The target is a polyketide cyclase from Acidimicrobiales.

Target sequence: MAASFHSDRSWHFDVPPDQLWERVNATSEYPSWWPWLHEFDGTGPITEGSRWSCAVSPPLPYTVRFVIEFRRVFVGRAVESEISGDIAGWARLTIDDRPDGSSARLESALHPTNLLLRGVGSLARPLIEFGHDWILDEGRRQFVTRAFHD

Starting binder: QLLSNPEQRARFLRYMERWRDSFEQFADWYENNGGDEDFDDEDYSGFDFDELADSVDFDDPAQLFAFFFAYLRRQGDFEDFVEYVIRRYFPQ

A model of the two together, with the target as the first chain:
Amino acid sequence: MAASFHSDRSWHFDVPPDQLWERVNATSEYPSWWPWLHEFDGTGPITEGSRWSCAVSPPLPYTVRFVIEFRRVFVGRAVESEISGDIAGWARLTIDDRPDGSSARLESALHPTNLLLRGVGSLARPLIEFGHDWILDEGRRQFVTRAFHD
Amino acid sequence: QLLSNPEQRARFLRYMERWRDSFEQFADWYENNGGDEDFDDEDYSGFDFDELADSVDFDDPAQLFAFFFAYLRRQGDFEDFVEYVIRRYFPQ
Repeated sequence: MAASFHSDRSWHFDVPPDQLWERVNATSEYPSWWPWLHEFDGTGPITEGSRWSCAVSPPLPYTVRFVIEFRRVFVGRAVESEISGDIAGWARLTIDDRPDGSSARLESALHPTNLLLRGVGSLARPLIEFGHDWILDEGRRQFVTRAFHD
Repeated sequence: QLLSNPEQRARFLRYMERWRDSFEQFADWYENNGGDEDFDDEDYSGFDFDELADSVDFDDPAQLFAFFFAYLRRQGDFEDFVEYVIRRYFPQ
């Protein structure tokens, strides 16, 4: 099995935690924030037991398809999920109160599965890792610039 | 050996232009991450430059990215890669 890509990223926001939670839960807006997000079937707020199907297209000649299943939702505070499909593992989002607003922490441990590796081969592992980092970096940048505008 | 098919050269150049931003972003990523000791020999085993150069399919963008990655490990860049490929595979 291929080694996992670990991520632990924290970001500051100038809005209160409840407002940040509201923006994270505006799932109908996700495709307008993230042009690389396709085949997205999430609706309404994130709820325990719900499942999203997603396709993401980093700036590379492949698309990664997966399902997110939400295992725990602590409204206003945290989301814990499991991921399966072309990639597999877990992700956790935590929102904390800060003196000047809020912070979000996104942790994950993901690995490419045999489904993805058959499609692109083991020869593409550094390209898969680049795509993973790009999605997280661009996803954050686009959220910051697009989720809090009118 | 002269390849007398300017169409193959034109196709390659169109692919490189289509993916140029992606190749450059990957090169930037590689400078910040590709020299990391976290990659072991098995992570690079399929990216041997001489093996890829003998077998690359220029009609397959994923193989082009793999070949470009192998080229970057030799400390080239996007413009050097395009020039190298033209000179070696699509001369005049």

All structures and effects on binding are computational predictions, not measurements.

## Mutant 1: F26→P

Predicted binding deteriorates sharply after F26→P. In the parent, F26 of helix 1 lies against target L127 and F130, whereas the mutant cannot be placed reliably. Proline probably both removes this hydrophobic contact and disrupts the helix. F26 is retained.

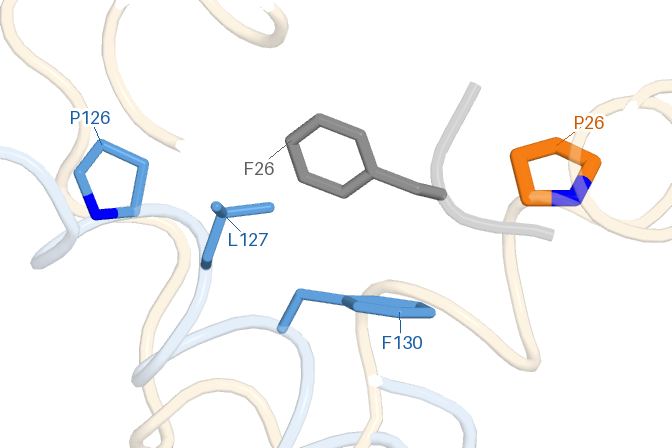
F26→P, overlaid on the parent's pose near target P126, L127 and F130, with the old side chain gray, the new one orange and target residues blue. Throughout, dashed lines are the polar contacts of just the one model drawn; the discussion ignores those that don't recur across predictions.

## Mutant 2: M16→V

As modeled, M16→V appears to enhance binding. Neither side chain at this helix 1 position makes a lasting target contact, but binder Y44 gains one with target L123, so the benefit may be indirect. This mutant becomes the parent.

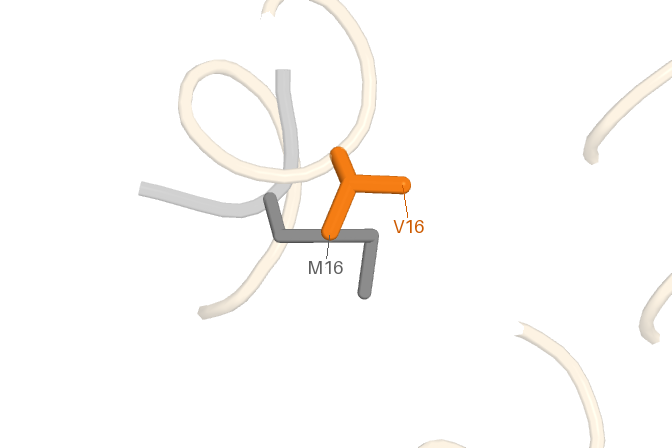
M16→V, with no target residue close enough to show.

## Mutant 3: F26→Y

F26→Y is predicted to be a strongly affinity-reducing mutation. The parent's ring sits among target P126, L127 and F130, while the mutant has no dependable binding mode. This nonpolar site probably tolerates a buried hydroxyl poorly. The mutation is dropped.

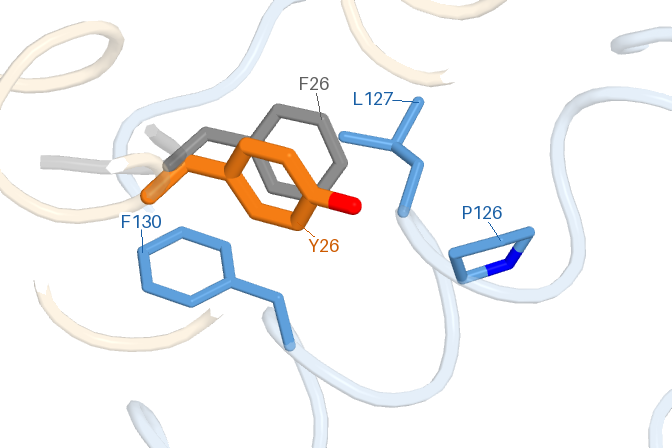
F26→Y beside target P126, L127 and F130.

## Mutant 4: A66→Y

Computed binding remains comparable after A66→Y. Alanine in helix 3 only grazes target L123 and L127, and tyrosine rests against target A124. The cost of fitting a large ring may offset the added contact. The parent is unchanged.

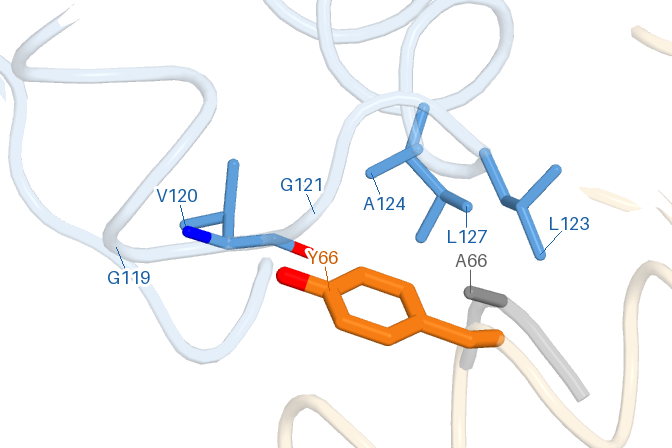
A66→Y with target residues including V120, L123, A124 and L127.

## Mutant 5: D43→E

The mutation modeled here, D43→E, appears to leave binding unaffected. The loop aspartate has marginal contact with target S122, L123 and R125, and glutamate only brushes S122. Keeping the same charge at this peripheral position plausibly changes little. D43 stays.

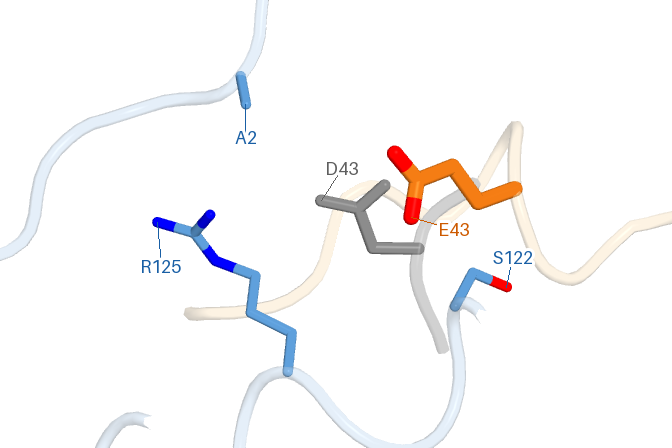
D43→E near target A2, S122 and R125.

## Mutant 6: W29→I

In the predicted complex, W29→I reduces affinity greatly. W29 in helix 1 covers target P126, E129 and F130 and hydrogen-bonds to target D133; the mutant's placement is uncertain. Isoleucine has neither the broad ring nor its NH donor, and either loss could contribute. W29 is kept.

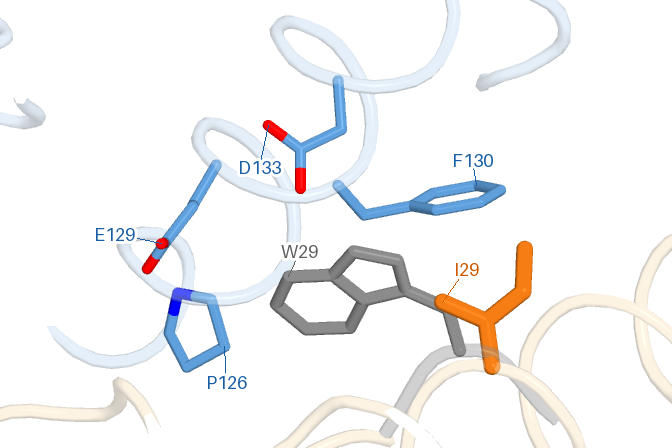
W29→I, overlaid on the parent's pose, with target P126, E129, F130 and D133.

## Mutant 7: Y44→F

Binding is expected to remain similar after Y44→F. The loop tyrosine contacts target L123 and P126, and phenylalanine keeps the L123 contact. The hydroxyl seems dispensable in this parent, but the mutation is not carried forward.

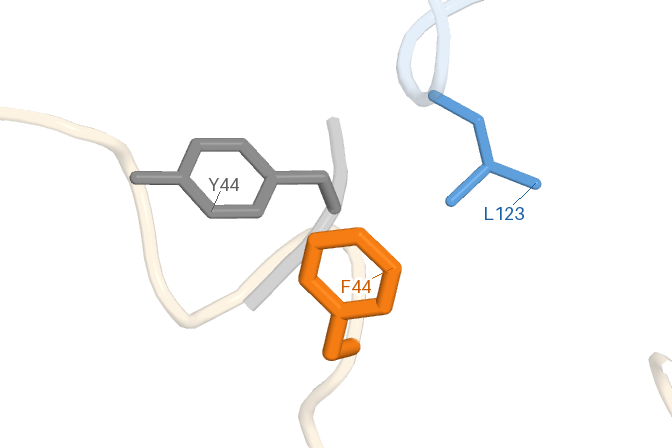
Y44→F beside target L123, with the parent overlaid on the mutant's pose.

## Mutant 8: S22→Q

In the model, S22→Q appears to impair binding. Serine in helix 1 hydrogen-bonds to the backbone of target P59. Glutamine leans on target P59 and L60 without that bond, suggesting that its longer side chain cannot reproduce the geometry. The parent keeps S22.

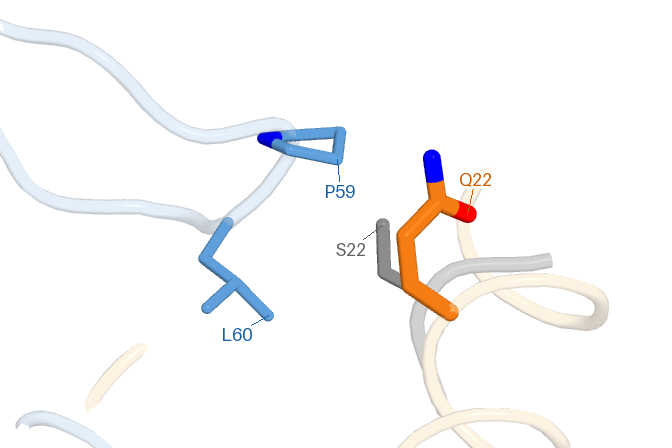
S22→Q next to target P59 and L60.

## Mutant 9: Q25→N + F65→H + F69→L

Q25→N + F65→H + F69→L is computed to be an affinity-reducing combination. In the parent, Q25 of helix 1 meets target F130. From helix 3, F65 meets target L60, P61 and L127, and F69 meets target P126. No reliable arrangement emerges for the mutant. Smaller or more polar side chains may cover this hydrophobic surface less well, though no single mutation can be blamed. All three are discarded.

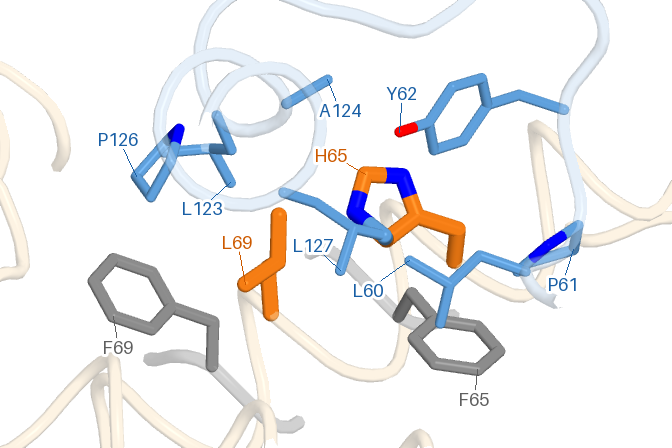
F65→H + F69→L with target residues including L60, P61, P126 and L127.

## Mutant 10: L2→P

Predicted binding stays about the same after L2→P. Neither residue engages the target consistently, and the binder's N-terminal loop probably accommodates proline more easily than a helix would. The parent stands.

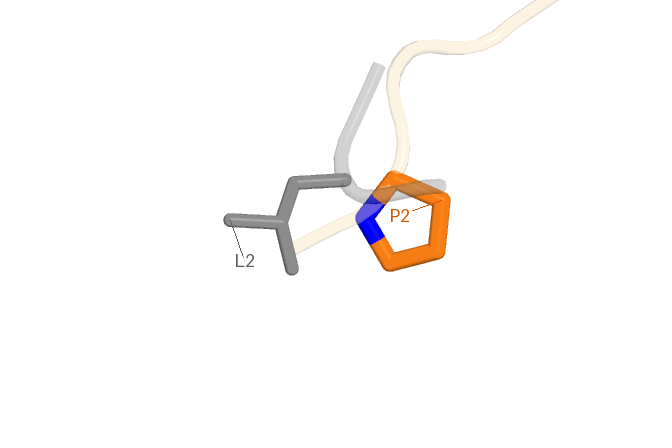
L2→P, with the parent overlaid on the mutant's pose and no target residue near enough to draw.

## Mutant 11: F65→I

Modeling indicates that F65→I impairs binding. Phenylalanine bridges target L60, P61 and L127, whereas isoleucine reaches only the latter two. Binder F23 picks up a contact with target L60, apparently without making up for the lost ring. F65 remains.

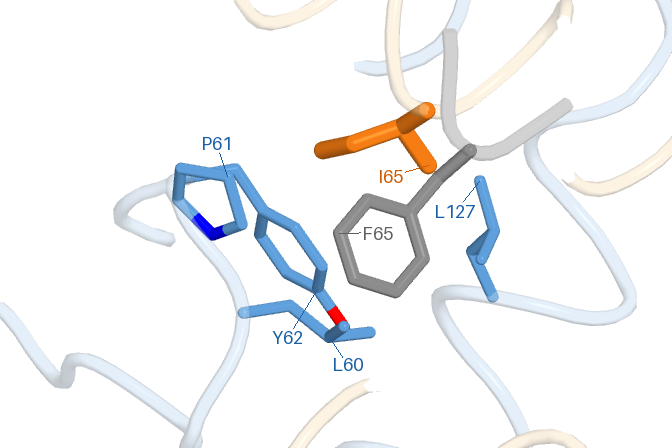
F65→I among target L60, P61, Y62 and L127.

## Mutant 12: A66→V

A66→V is predicted to be an affinity-enhancing mutation. Where alanine just skims target L123 and L127, valine fits against target L123 and A124. Since tyrosine brings no gain here, a compact hydrophobic group seems better suited to the space. V66 joins V16 in the parent.

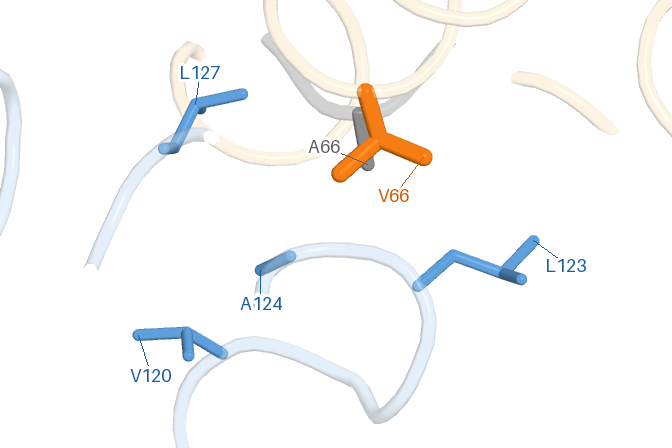
A66→V facing target V120, L123, A124 and L127.

## Mutant 13: F47→I

Modeled binding remains comparable after F47→I. The loop phenylalanine rests on target L123, which isoleucine touches only lightly. The ring's contact therefore seems to contribute little in this parent. The mutant is not adopted.

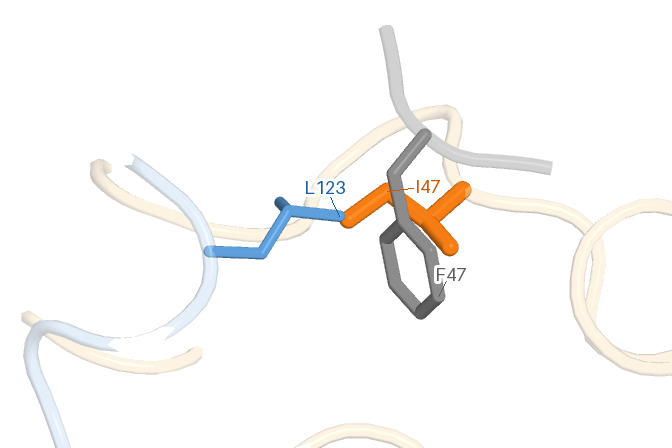
F47→I beside target L123.

## Mutant 14: N33→K

When N33→K is modeled, it appears to enhance binding. Asparagine in helix 1 scarcely reaches target D133, while lysine forms salt bridges with target E129 and D133. Matching this acidic patch with a long, positive side chain seems to outweigh the loss of contacts between binder F39 and target P126 and between binder Y44 and target L123. K33 is carried forward.

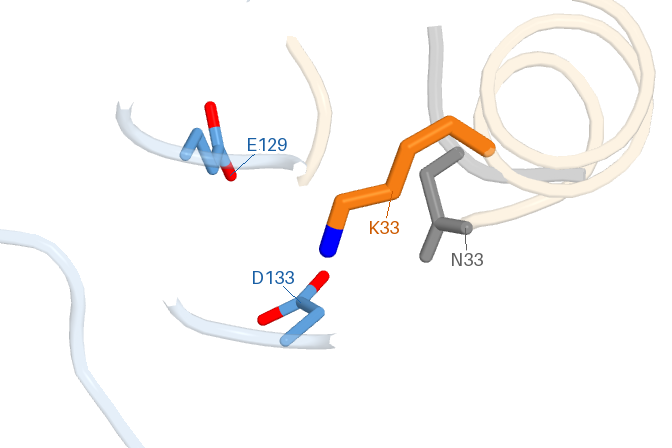
N33→K with target E129 and D133.

## Mutant 15: L2→P + E37→P + F47→I

Predicted binding improves after L2→P + E37→P + F47→I. Binder loop positions 2 and 37 have no persistent target contact before or after. F47 contacts target L123, and I47 now reaches both L123 and target P126, while binder W29 loses its contact with P126.

These shifts do not clearly explain the gain. Proline may stiffen the loop at position 37, but E37→P is untested alone, and the other two mutations, neutral in earlier parents, may act differently here. All three are kept as a set.

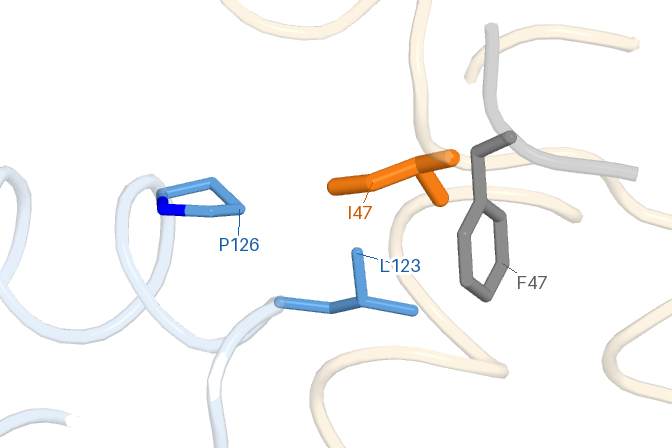
F47→I near target L123 and P126.

## Final design and target preferences

The best design carries L2→P + M16→V + N33→K + E37→P + F47→I + A66→V. It is predicted to bind far better than the starting binder, and its interface is modeled with confidence.

Final binder: QPLSNPEQRARFLRYVERWRDSFEQFADWYENKGGDPDFDDEDYSGIDFDELADSVDFDDPAQLFVFFFAYLRRQGDFEDFVEYVIRRYFPQ

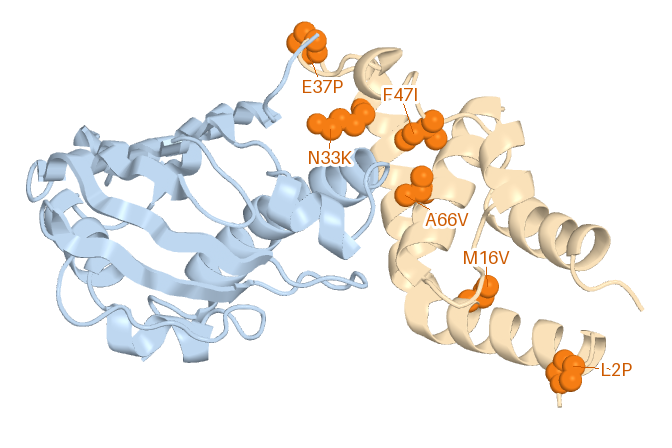
The final complex, with the target pale blue, the binder pale orange and side chains that differ from the start as orange spheres.

The predictions favor a binder that covers the target's P59–P61 loop and the nonpolar surface of target L123, P126, L127 and F130 with largely aromatic side chains. The clearest preferences on the binder are phenylalanine at 26 and 65, and tryptophan at 29, which also hydrogen-bonds to target D133. Binder W19, Q25, P61 and F69 extend the contact surface, although none is tested individually.

Around this core, the models favor serine at binder position 22 for the backbone of target P59, valine at 66 against target L123 and A124, and lysine at 33 opposite target E129 and D133. Binder loop positions 43, 44 and 47 tolerate conservative mutations, though Y44 hydrogen-bonds to target E129 in the final design and may be less replaceable there. Valine at 16 appears to help indirectly. The predictions argue against proline or an added hydroxyl at 26, a longer side chain such as glutamine at 22, and trading the ring at 29 or 65 for isoleucine.